# Designing a nanobody against a small heat shock protein

The target is the sHSP domain of the 18.8 kDa class II heat shock protein from Ipomoea nil.

Target sequence: DAKAMAATPADVKEYPNSYVFIADMPGVKAAEIKVQVEDDNVLVVSGERTEREKDEKDGVKYLRMERRVGKFMRKFVLPENANVEAINAVYQDGVLQVTVEKLPPPEPKKPKTVEVKVA

Starting nanobody, numbered sequentially rather than by an antibody scheme: QLQLQESGPGLVKPSETLSLTCTVSGGSINIIRENWGWIRQPPGKGLEWIGHIGEFGELLYNPSLENRVTISVDTSKNQFSLKLSSVTAADTAVYYCARLDVDDDGYIGVDVRGQGTLVTVSS

Predicted complex (target, then binder):
């Protein structure tokens, strides 16, 4: 009965050593995009389309407004093995790609060796 | 068998933050493939979806509530939580935590839910 708000199209890919988040952001300039980490584990992707605010200040009337306006934000709780210190974002052709490296696998625990002393 | 149990204060003062925790037993929270979230039923009204952690960990909130809602998960404790800030009497409801079934069109069904906890917002 209830419907979740459809998110802006985004894909999430898992690679052996990384997670890649891909979001469609047509009409957004790179300078208008923020990629942040909250609470050490939440990837936040946000931005703002400012064209309409400028047009409205210039007295332009919009006769149809179907494009998404204003600010947008998407949040993703990252898996525990995500390395939040190794995030890279690339924006090209209206598509944002955020790569989050995985943490290295834990080192196997080695047995502790106790030195035997001869009295 | 999977069981969900809500916990938290049943009385919250206006303008304060409602805070609830859902403890999951009989199964583990999986944020890669599953949807875990909160719904509520105000007195005399139907069920209202509040928000959930969806597939791949995406946080999705009801647009009418989104600036006031925070949902978080602690997989080590097998718990997830709801915080709803700046409450008013309109937020009085029975709150349920749930594993949700979201279809391809985005419609939300309830797969498994807790028994619910009444939260009253009153001075």
């Amino acid at each position: 009965d209830a419907k979740a708000m459809a998110a802006t199209p985004a894909d999430v890919k898992e690679y052996p050593n990384s997670y890649v988040f891909i979001a469609d952001m047509p009409g957004v300039k790179a300078a208008e995009i923020k990629v942040q980490v909250e609470d050490d584990n939440v990837l936040v992707v946000s931005g703002e389309r400012t064209e309409r605010e400028k047009d409205e200040k210039d007295g332009v009337k919009y006769l149809r407004m179907e494009r998404r306006v204003g600010k947008f934000m998407r949040k993703f709780v990252l898996p525990e093995n995500a390395n939040v210190e190794a995030i890279n974002a690339v924006y090209q052709d209206g598509v944002l790609q955020v790569t989050v490296e995985k943490l290295p696998p834990p080192e196997p625990k080695k047995p502790k060796t106790v030195e035997v002393k001869v009295a | 068998q999977l069981q969900l149990q809500e916990s938290g204060p049943g009385l919250v003062k206006p303008s304060e933050t409602l805070s609830l925790t859902c403890t999951v037993s009989g199964g583990s929270i999986n944020i890669i493939r599953e949807n875990w979230g909160w719904i509520r039923q105000p007195p005399g009204k139907g069920l209202e979806w509040i928000g959930h952690i969806g597939e791949f960990g995406e946080l999705l909130y009801n647009p009418s509530l989104e600036n006031r809602v925070t949902i978080s998960v602690d997989t080590s404790k097998n718990q997830f939580s709801l915080k709803l800030s700046s409450v008013t009497a309109a937020d009085t409801a029975v709150y349920y935590c749930a594993r949700l079934d979201v279809d391809d069109d985005g419609y939300i069904g309830v797969d498994v839910r807790g028994q619910g906890t009444l939260v009253t917002v009153s001075s």

Every structure and binding outcome here is predicted, not measured.

## The CDR loops and the target's surface

Do I31→N, D105→N and Y107→R give the target a stronger predicted partner than the starting design, our first reference? The binder's I31 rests on target V77, while D105 grazes target K3 and Y107 lies against it. No, the modelled partner is equivalent, and the reference stays. The binder shifts, N31 and R107 make no steady contact, and H52 and L60 meet target K3, perhaps compensating.

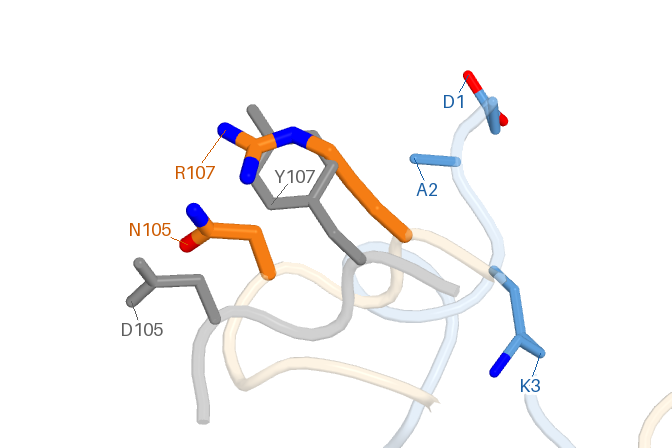
Y107→R and D105→N beside target D1, A2 and K3, with old side chains gray, new ones orange and target residues blue. Here and below, any dashes link polar atoms that lie close in one sampled model; the discussion ignores those that don't recur across predictions.

Does G57→M make the binder stick better in the model? In CDR2, G57 forms a backbone hydrogen bond with target V77. No, predicted binding stays roughly where it was, so glycine remains. Methionine keeps the bond and reaches target F21, V77 and P79, but the binder's F56 loses target V12, suggesting a trade of one hydrophobic contact for others.

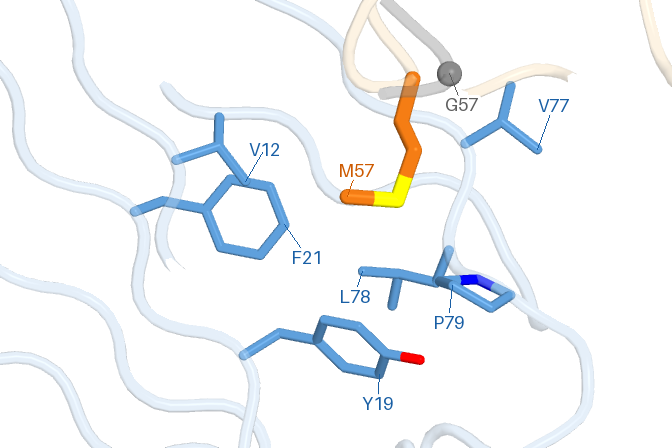
G57→M among target F21, V77 and P79.

Are F56→G and Y107→H tolerated without loss of predicted affinity? The original rings lie against target V12 and K3, respectively. Yes, and computed affinity even improves, making this variant the reference. G56 only brushes the target and H107 has no steady contact, but the binder's I32 now meets target P79 and S76 hydrogen-bonds to target E80. Removing a ring may let the loops settle, though neither substitution is tested alone.

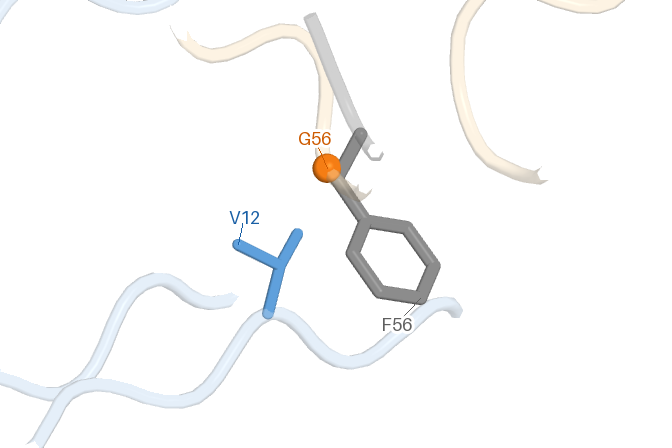
F56→G next to target V12.

With E34→D, G57→F and L60→D, would the modelled binder hold on more firmly? G57 bonds to the backbone of target V77, while E34 and L60 lack steady partners. No, far less firmly: the prediction finds no reliable pose. A bulky ring at 57 or a new charge at 60 could be responsible, but there are no contacts to tell us.

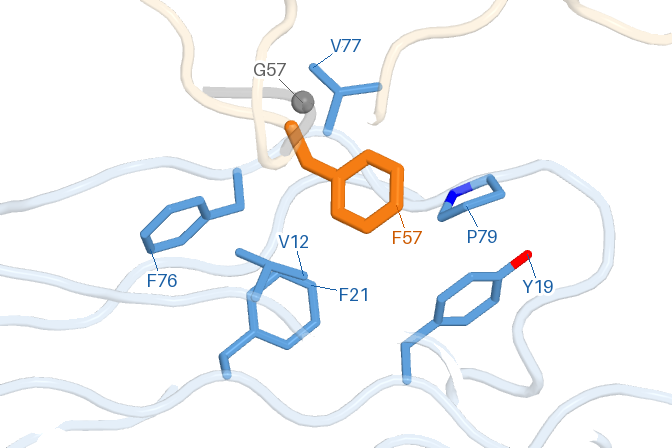
G57→F near target Y19, F21 and V77.

## The rim of the interface

Do I32→L, D104→Y and V110→I make a stronger predicted partner? Of these binder residues, only I32 has a steady contact, with target P79. Yes, the computed partner is stronger, and all three enter the reference. L32 touches target Y19 as well as P79, while Y104 and I110 make no lasting contact. Leucine's different branching may suit this hydrophobic spot, although the credit cannot be divided.

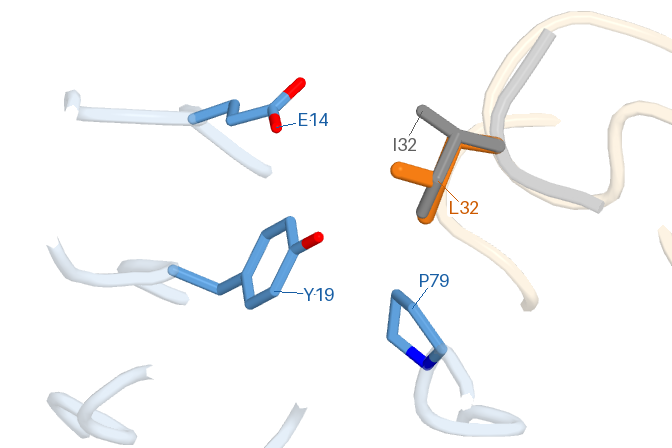
I32→L beside target E14, Y19 and P79.

Do N30→D and D111→E, at binder positions with no steady target contact, improve modelled binding? No, it is predicted to stay about level, and the reference stands. Neither new side chain engages the target. Elsewhere, the binder's R33 gains a salt bridge to target E14 while E58 loses its bridge to target R74, changes that may cancel.

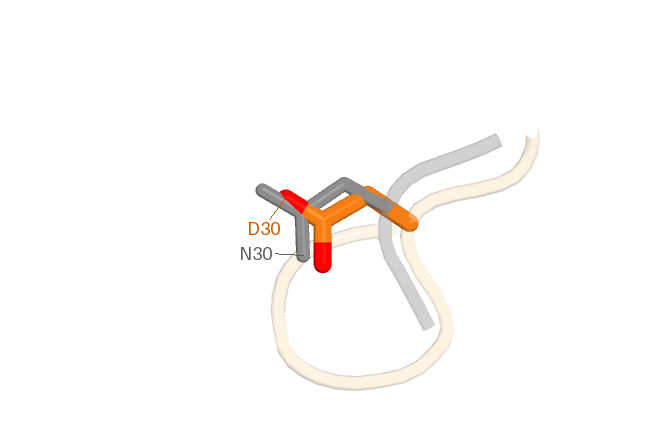
N30→D, with no target residue near enough to draw.

Can the binder take G54→A and G109→A without losing predicted affinity? Neither glycine touches the target consistently. Yes, computed affinity is essentially unchanged, and the reference is kept. The pose moves and the binder's T75 leans on target E80, but neither added methyl group finds a partner.

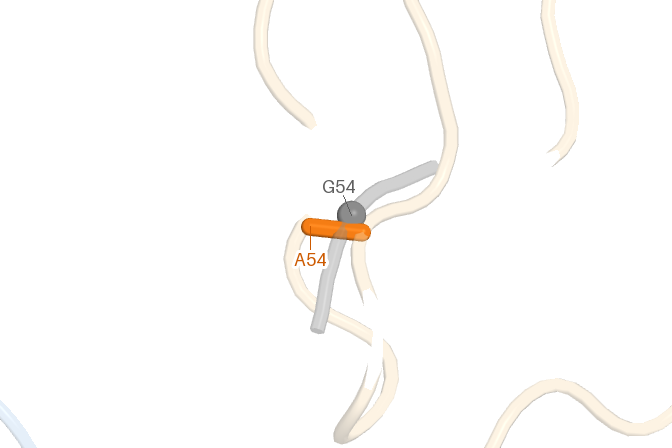
G54→A, with no target residue in drawing range.

Would E55→R, reversing the charge of a binder residue without steady contacts, give a firmer predicted hold? No, the modelled hold is less firm. R55 finds no partner either, while the binder's L60 and H107 pick up target A7 and K3, respectively. These contacts do not explain the loss.

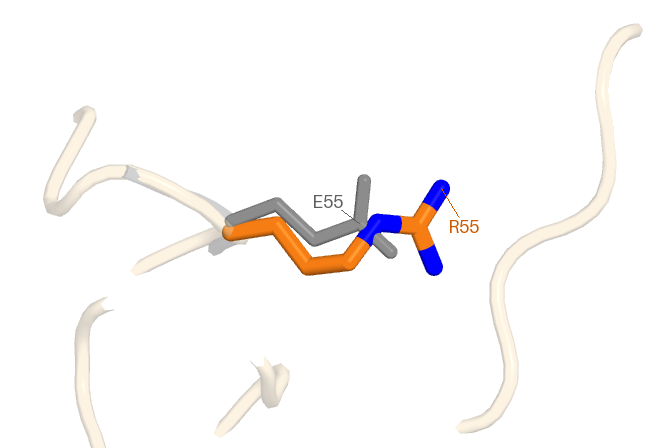
E55→R, with no target residue close enough to show.

Do G54→A, E55→R and D111→E together offer a stronger predicted partner? None of the three original residues steadily touches the target. Yes, the modelled partner is stronger and becomes the reference. The new residues make no steady contacts either, leaving the gain unexplained. Since E55→R alone is unfavorable and the others appear in neutral variants, their effects seem to depend on one another, possibly through loop shape.

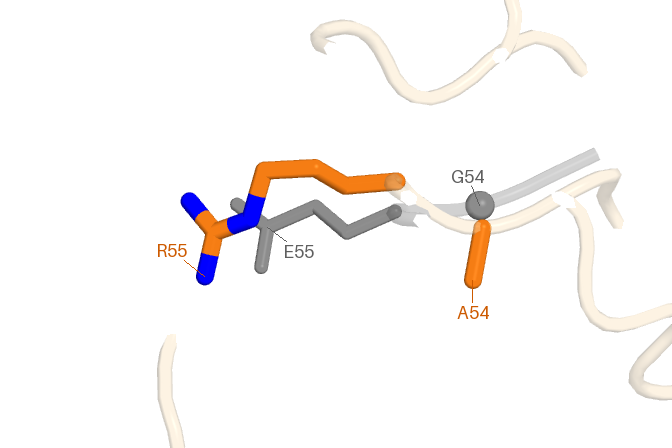
G54→A and E55→R, with no target residue near enough to draw.

## Around the target's K75–V77 strand

Do I31→N, D105→N and H107→R help the modelled binder stick? I31 sits on target V77, D105 skims target K3 and A4, and H107 rests on K3. No, predicted binding worsens. All three replacements only graze the target, although the binder's R33 gains a salt bridge to target E14. Polar asparagine may suit valine poorly, and arginine may repel lysine, but the same residues cost nothing overall in the starting design, so context appears to matter.

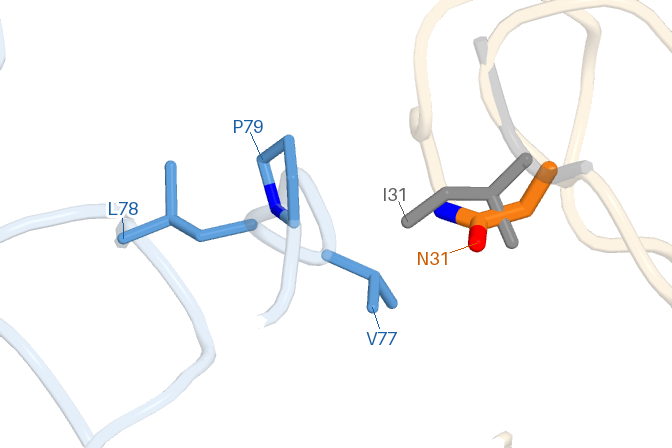
I31→N beside target V77, L78 and P79.

Are L32→R and G57→F tolerated without a drop in computed affinity? L32 lies against target Y19 and P79, and G57 pairs with the backbone of target V77. No, predicted affinity falls sharply. R32 bonds to target E14 and Y19, and F57 keeps the backbone bond while touching target V12, Y19, F21 and P79. However, the binder's E58 loses its salt bridge to target R74, and T75 its hydrogen bond to target E80. The larger side chains may gain contacts by displacing more useful ones.

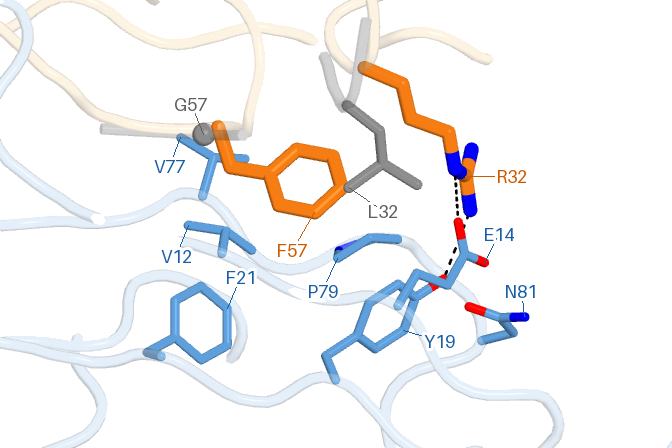
G57→F and L32→R among target V12, E14, Y19, F21 and P79.

With G57→A and L60→I, would the predicted grip be firmer? G57 supplies the backbone bond to target V77, and L60 has no steady partner. No, the computed grip is looser. A57 preserves the bond and I60 meets target A2 and K3, but the binder's W49 and G106 lose target A4, and I108 loses target A2. Rearrangement of the target's N-terminal segment may account for the cost.

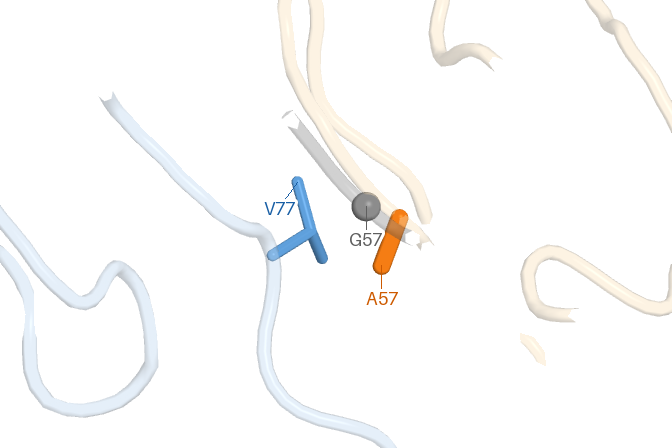
G57→A next to target V77.

Do I31→W, L32→I and G56→I produce a stronger partner in the model? I31 touches target V77, L32 touches target Y19 and P79, and G56 just brushes target V12, F21, F76 and V77. No, the predicted partner is far weaker, with no dependable placement on the target. Crowding at 31 or 56 is plausible, but the substitutions cannot be separated.

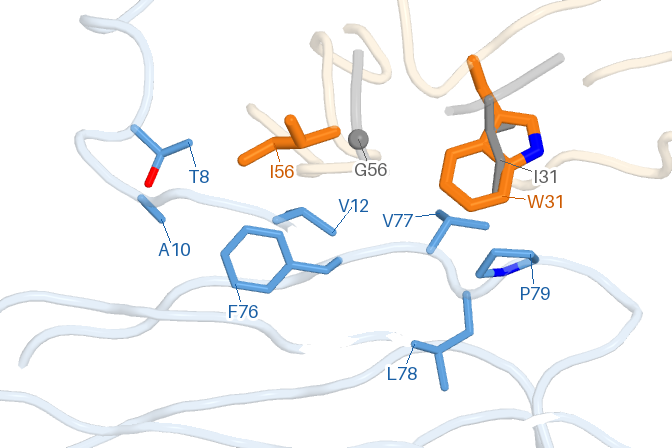
G56→I and I31→W near target V12, F76 and V77.

Do I31→W and L59→W improve predicted binding? Both original side chains rest on target V77, and L59 also lies against target K75 and bonds to its backbone. No, modelled binding is much worse. The tryptophans keep those contacts, and W59 adds target V42 and F76, yet the binder's T75 and S76 lose their hydrogen bonds to target E80. The big rings may lever that part of the framework away.

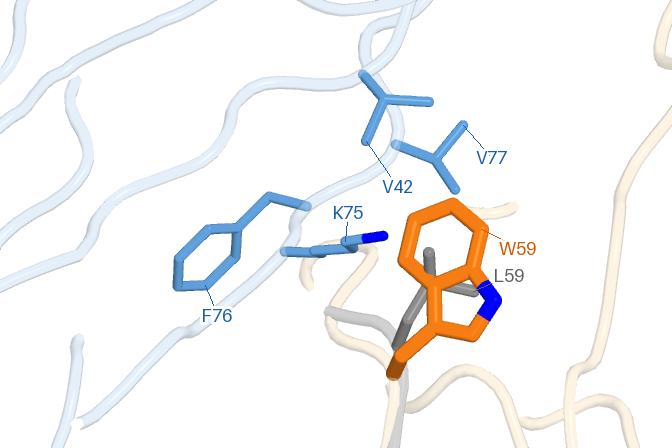
L59→W beside target V42, K75, F76 and V77.

Is L32→Y alone tolerated without loss of predicted affinity? The leucine nestles against target Y19 and P79. No, computed affinity drops. Tyrosine keeps target P79, reaches V12 and hydrogen-bonds to the backbone of V77, but gives up Y19. This suggests that leucine's fit is worth more than an extra hydrogen bond.

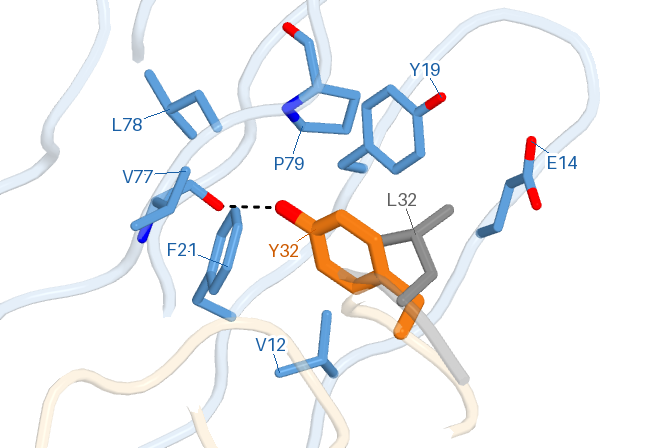
L32→Y among target V12, Y19, V77 and P79.

Would L60→I by itself tighten the modelled hold? L60 has no steady target contact in the reference. No, the predicted hold weakens. I60 merely grazes target M5, and the binder's V73 gains target V77, neither of which explains the result. Branching nearer the backbone might disturb the neighboring L59.

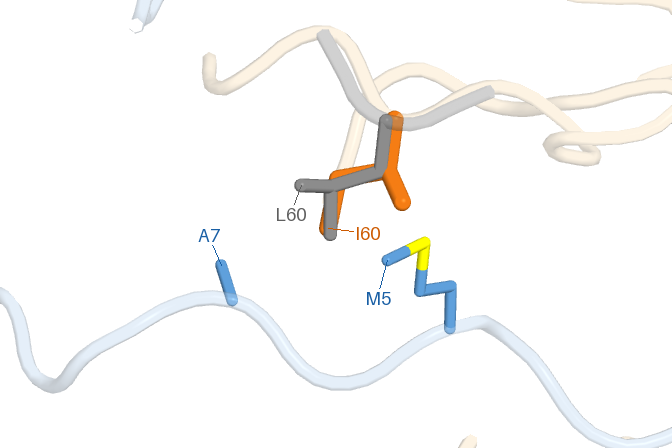
L60→I near target M5 and A7.

Do L32→R, G56→F and E58→G give the target a stronger predicted partner? L32 contacts target Y19 and P79, G56 lightly touches the patch around target V12, and E58 forms a salt bridge with target R74 while resting on F76. No, the computed partner is much weaker, and no credible pose emerges. Removing a salt bridge while adding charge and bulk beside hydrophobic residues may be too disruptive.

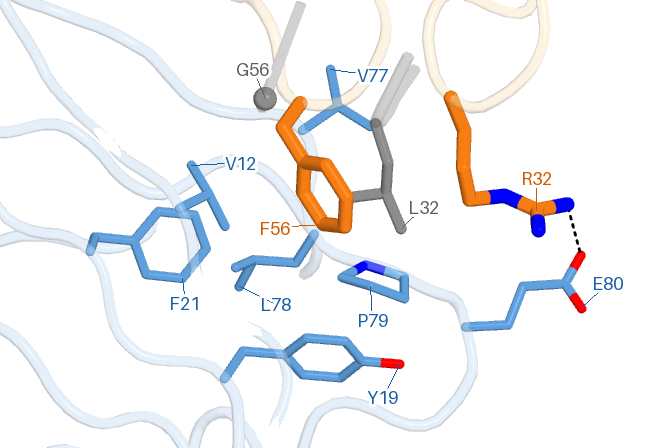
G56→F and L32→R near target V12, Y19, F21 and P79.

## CDR3 and the target's N-terminal segment

Does G109→A on its own make the modelled binder stick better? This CDR3 glycine has no steady target contact. Yes, predicted binding improves slightly, and the variant becomes the reference. A109 makes no steady contact either. Alanine may stiffen the loop, a modest effect that would fit its earlier neutral showing alongside G54→A.

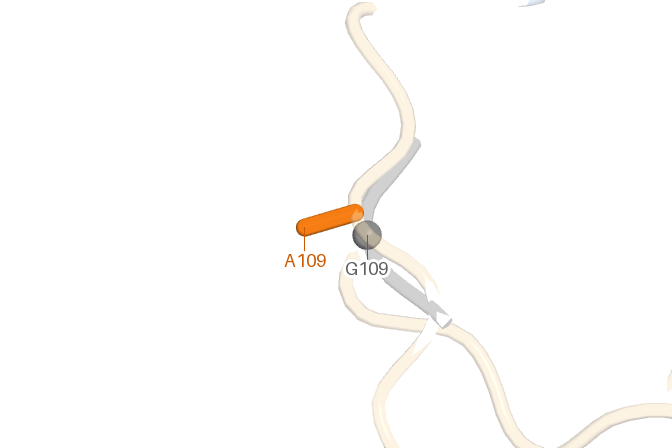
G109→A, with no target residue close enough to show.

Can the binder accept L60→N, Y104→D and D105→N without losing computed affinity? In this reference, L60 touches target M5, Y104 lies against target A7 and bonds to its backbone, and D105 skims target K3, A4 and A6. No, predicted affinity falls steeply. The pose shifts, none of the replacements holds a contact, and the binder's W49 loses target K3, A4 and M5. Small polar side chains probably offer this largely nonpolar stretch too little to rest on.

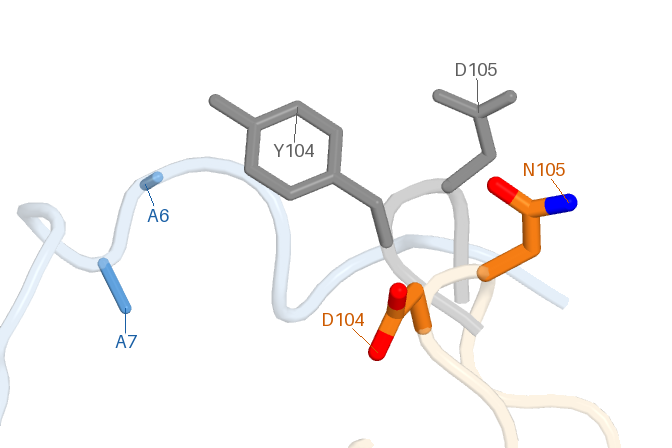
Y104→D and D105→N beside target A6 and A7.

## The interface as a whole

The best design carries I32→L, G54→A, E55→R, F56→G, D104→Y, Y107→H, G109→A, V110→I and D111→E. It is predicted to bind far better than the starting nanobody, with moderate confidence in the modelled interface.

Final sequence: QLQLQESGPGLVKPSETLSLTCTVSGGSINILRENWGWIRQPPGKGLEWIGHIARGGELLYNPSLENRVTISVDTSKNQFSLKLSSVTAADTAVYYCARLDVDYDGHIAIEVRGQGTLVTVSS

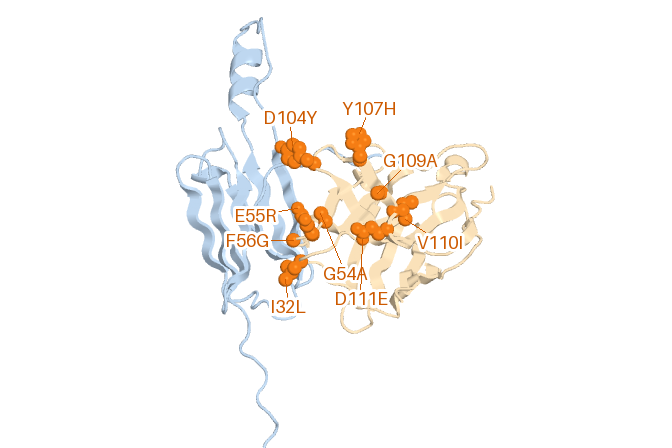
The final complex, with the target pale blue, the binder pale orange and side chains that differ from the start as orange spheres.

The predictions favor a binder whose CDR2 pairs with the target's strand, with backbone bonds from G57 to target V77 and from L59 to target K75. Between them, an acidic E58 meets target R74. Medium-sized aliphatic side chains suit the surrounding surface: I31 and L59 on target V77, and L32 on target Y19 and P79. Glycine at 56 belongs to an improved variant, and the polar T75 supplies a hydrogen bond to target E80.

Along the target's N-terminal segment, the models favor nonpolar and aromatic support from the binder's W49, L60, P63, Y104, H107 and I108, with backbone bonds from Y104 to target A7 and from G106 to target A4. At binder position 60, leucine is preferred even to isoleucine.

The predictions argue against tyrosine at binder position 32. They also disfavor combinations containing tryptophan at 31 or 59, arginine at 32, phenylalanine at 57, renewed bulk at 56 or polar residues at 60, although these are never isolated. Flexible methionine is tolerated at 57 without a gain. Overall, predicted binding to this target favors side chains that fit around the existing backbone pairing and polar bonds over larger ones that simply touch more residues.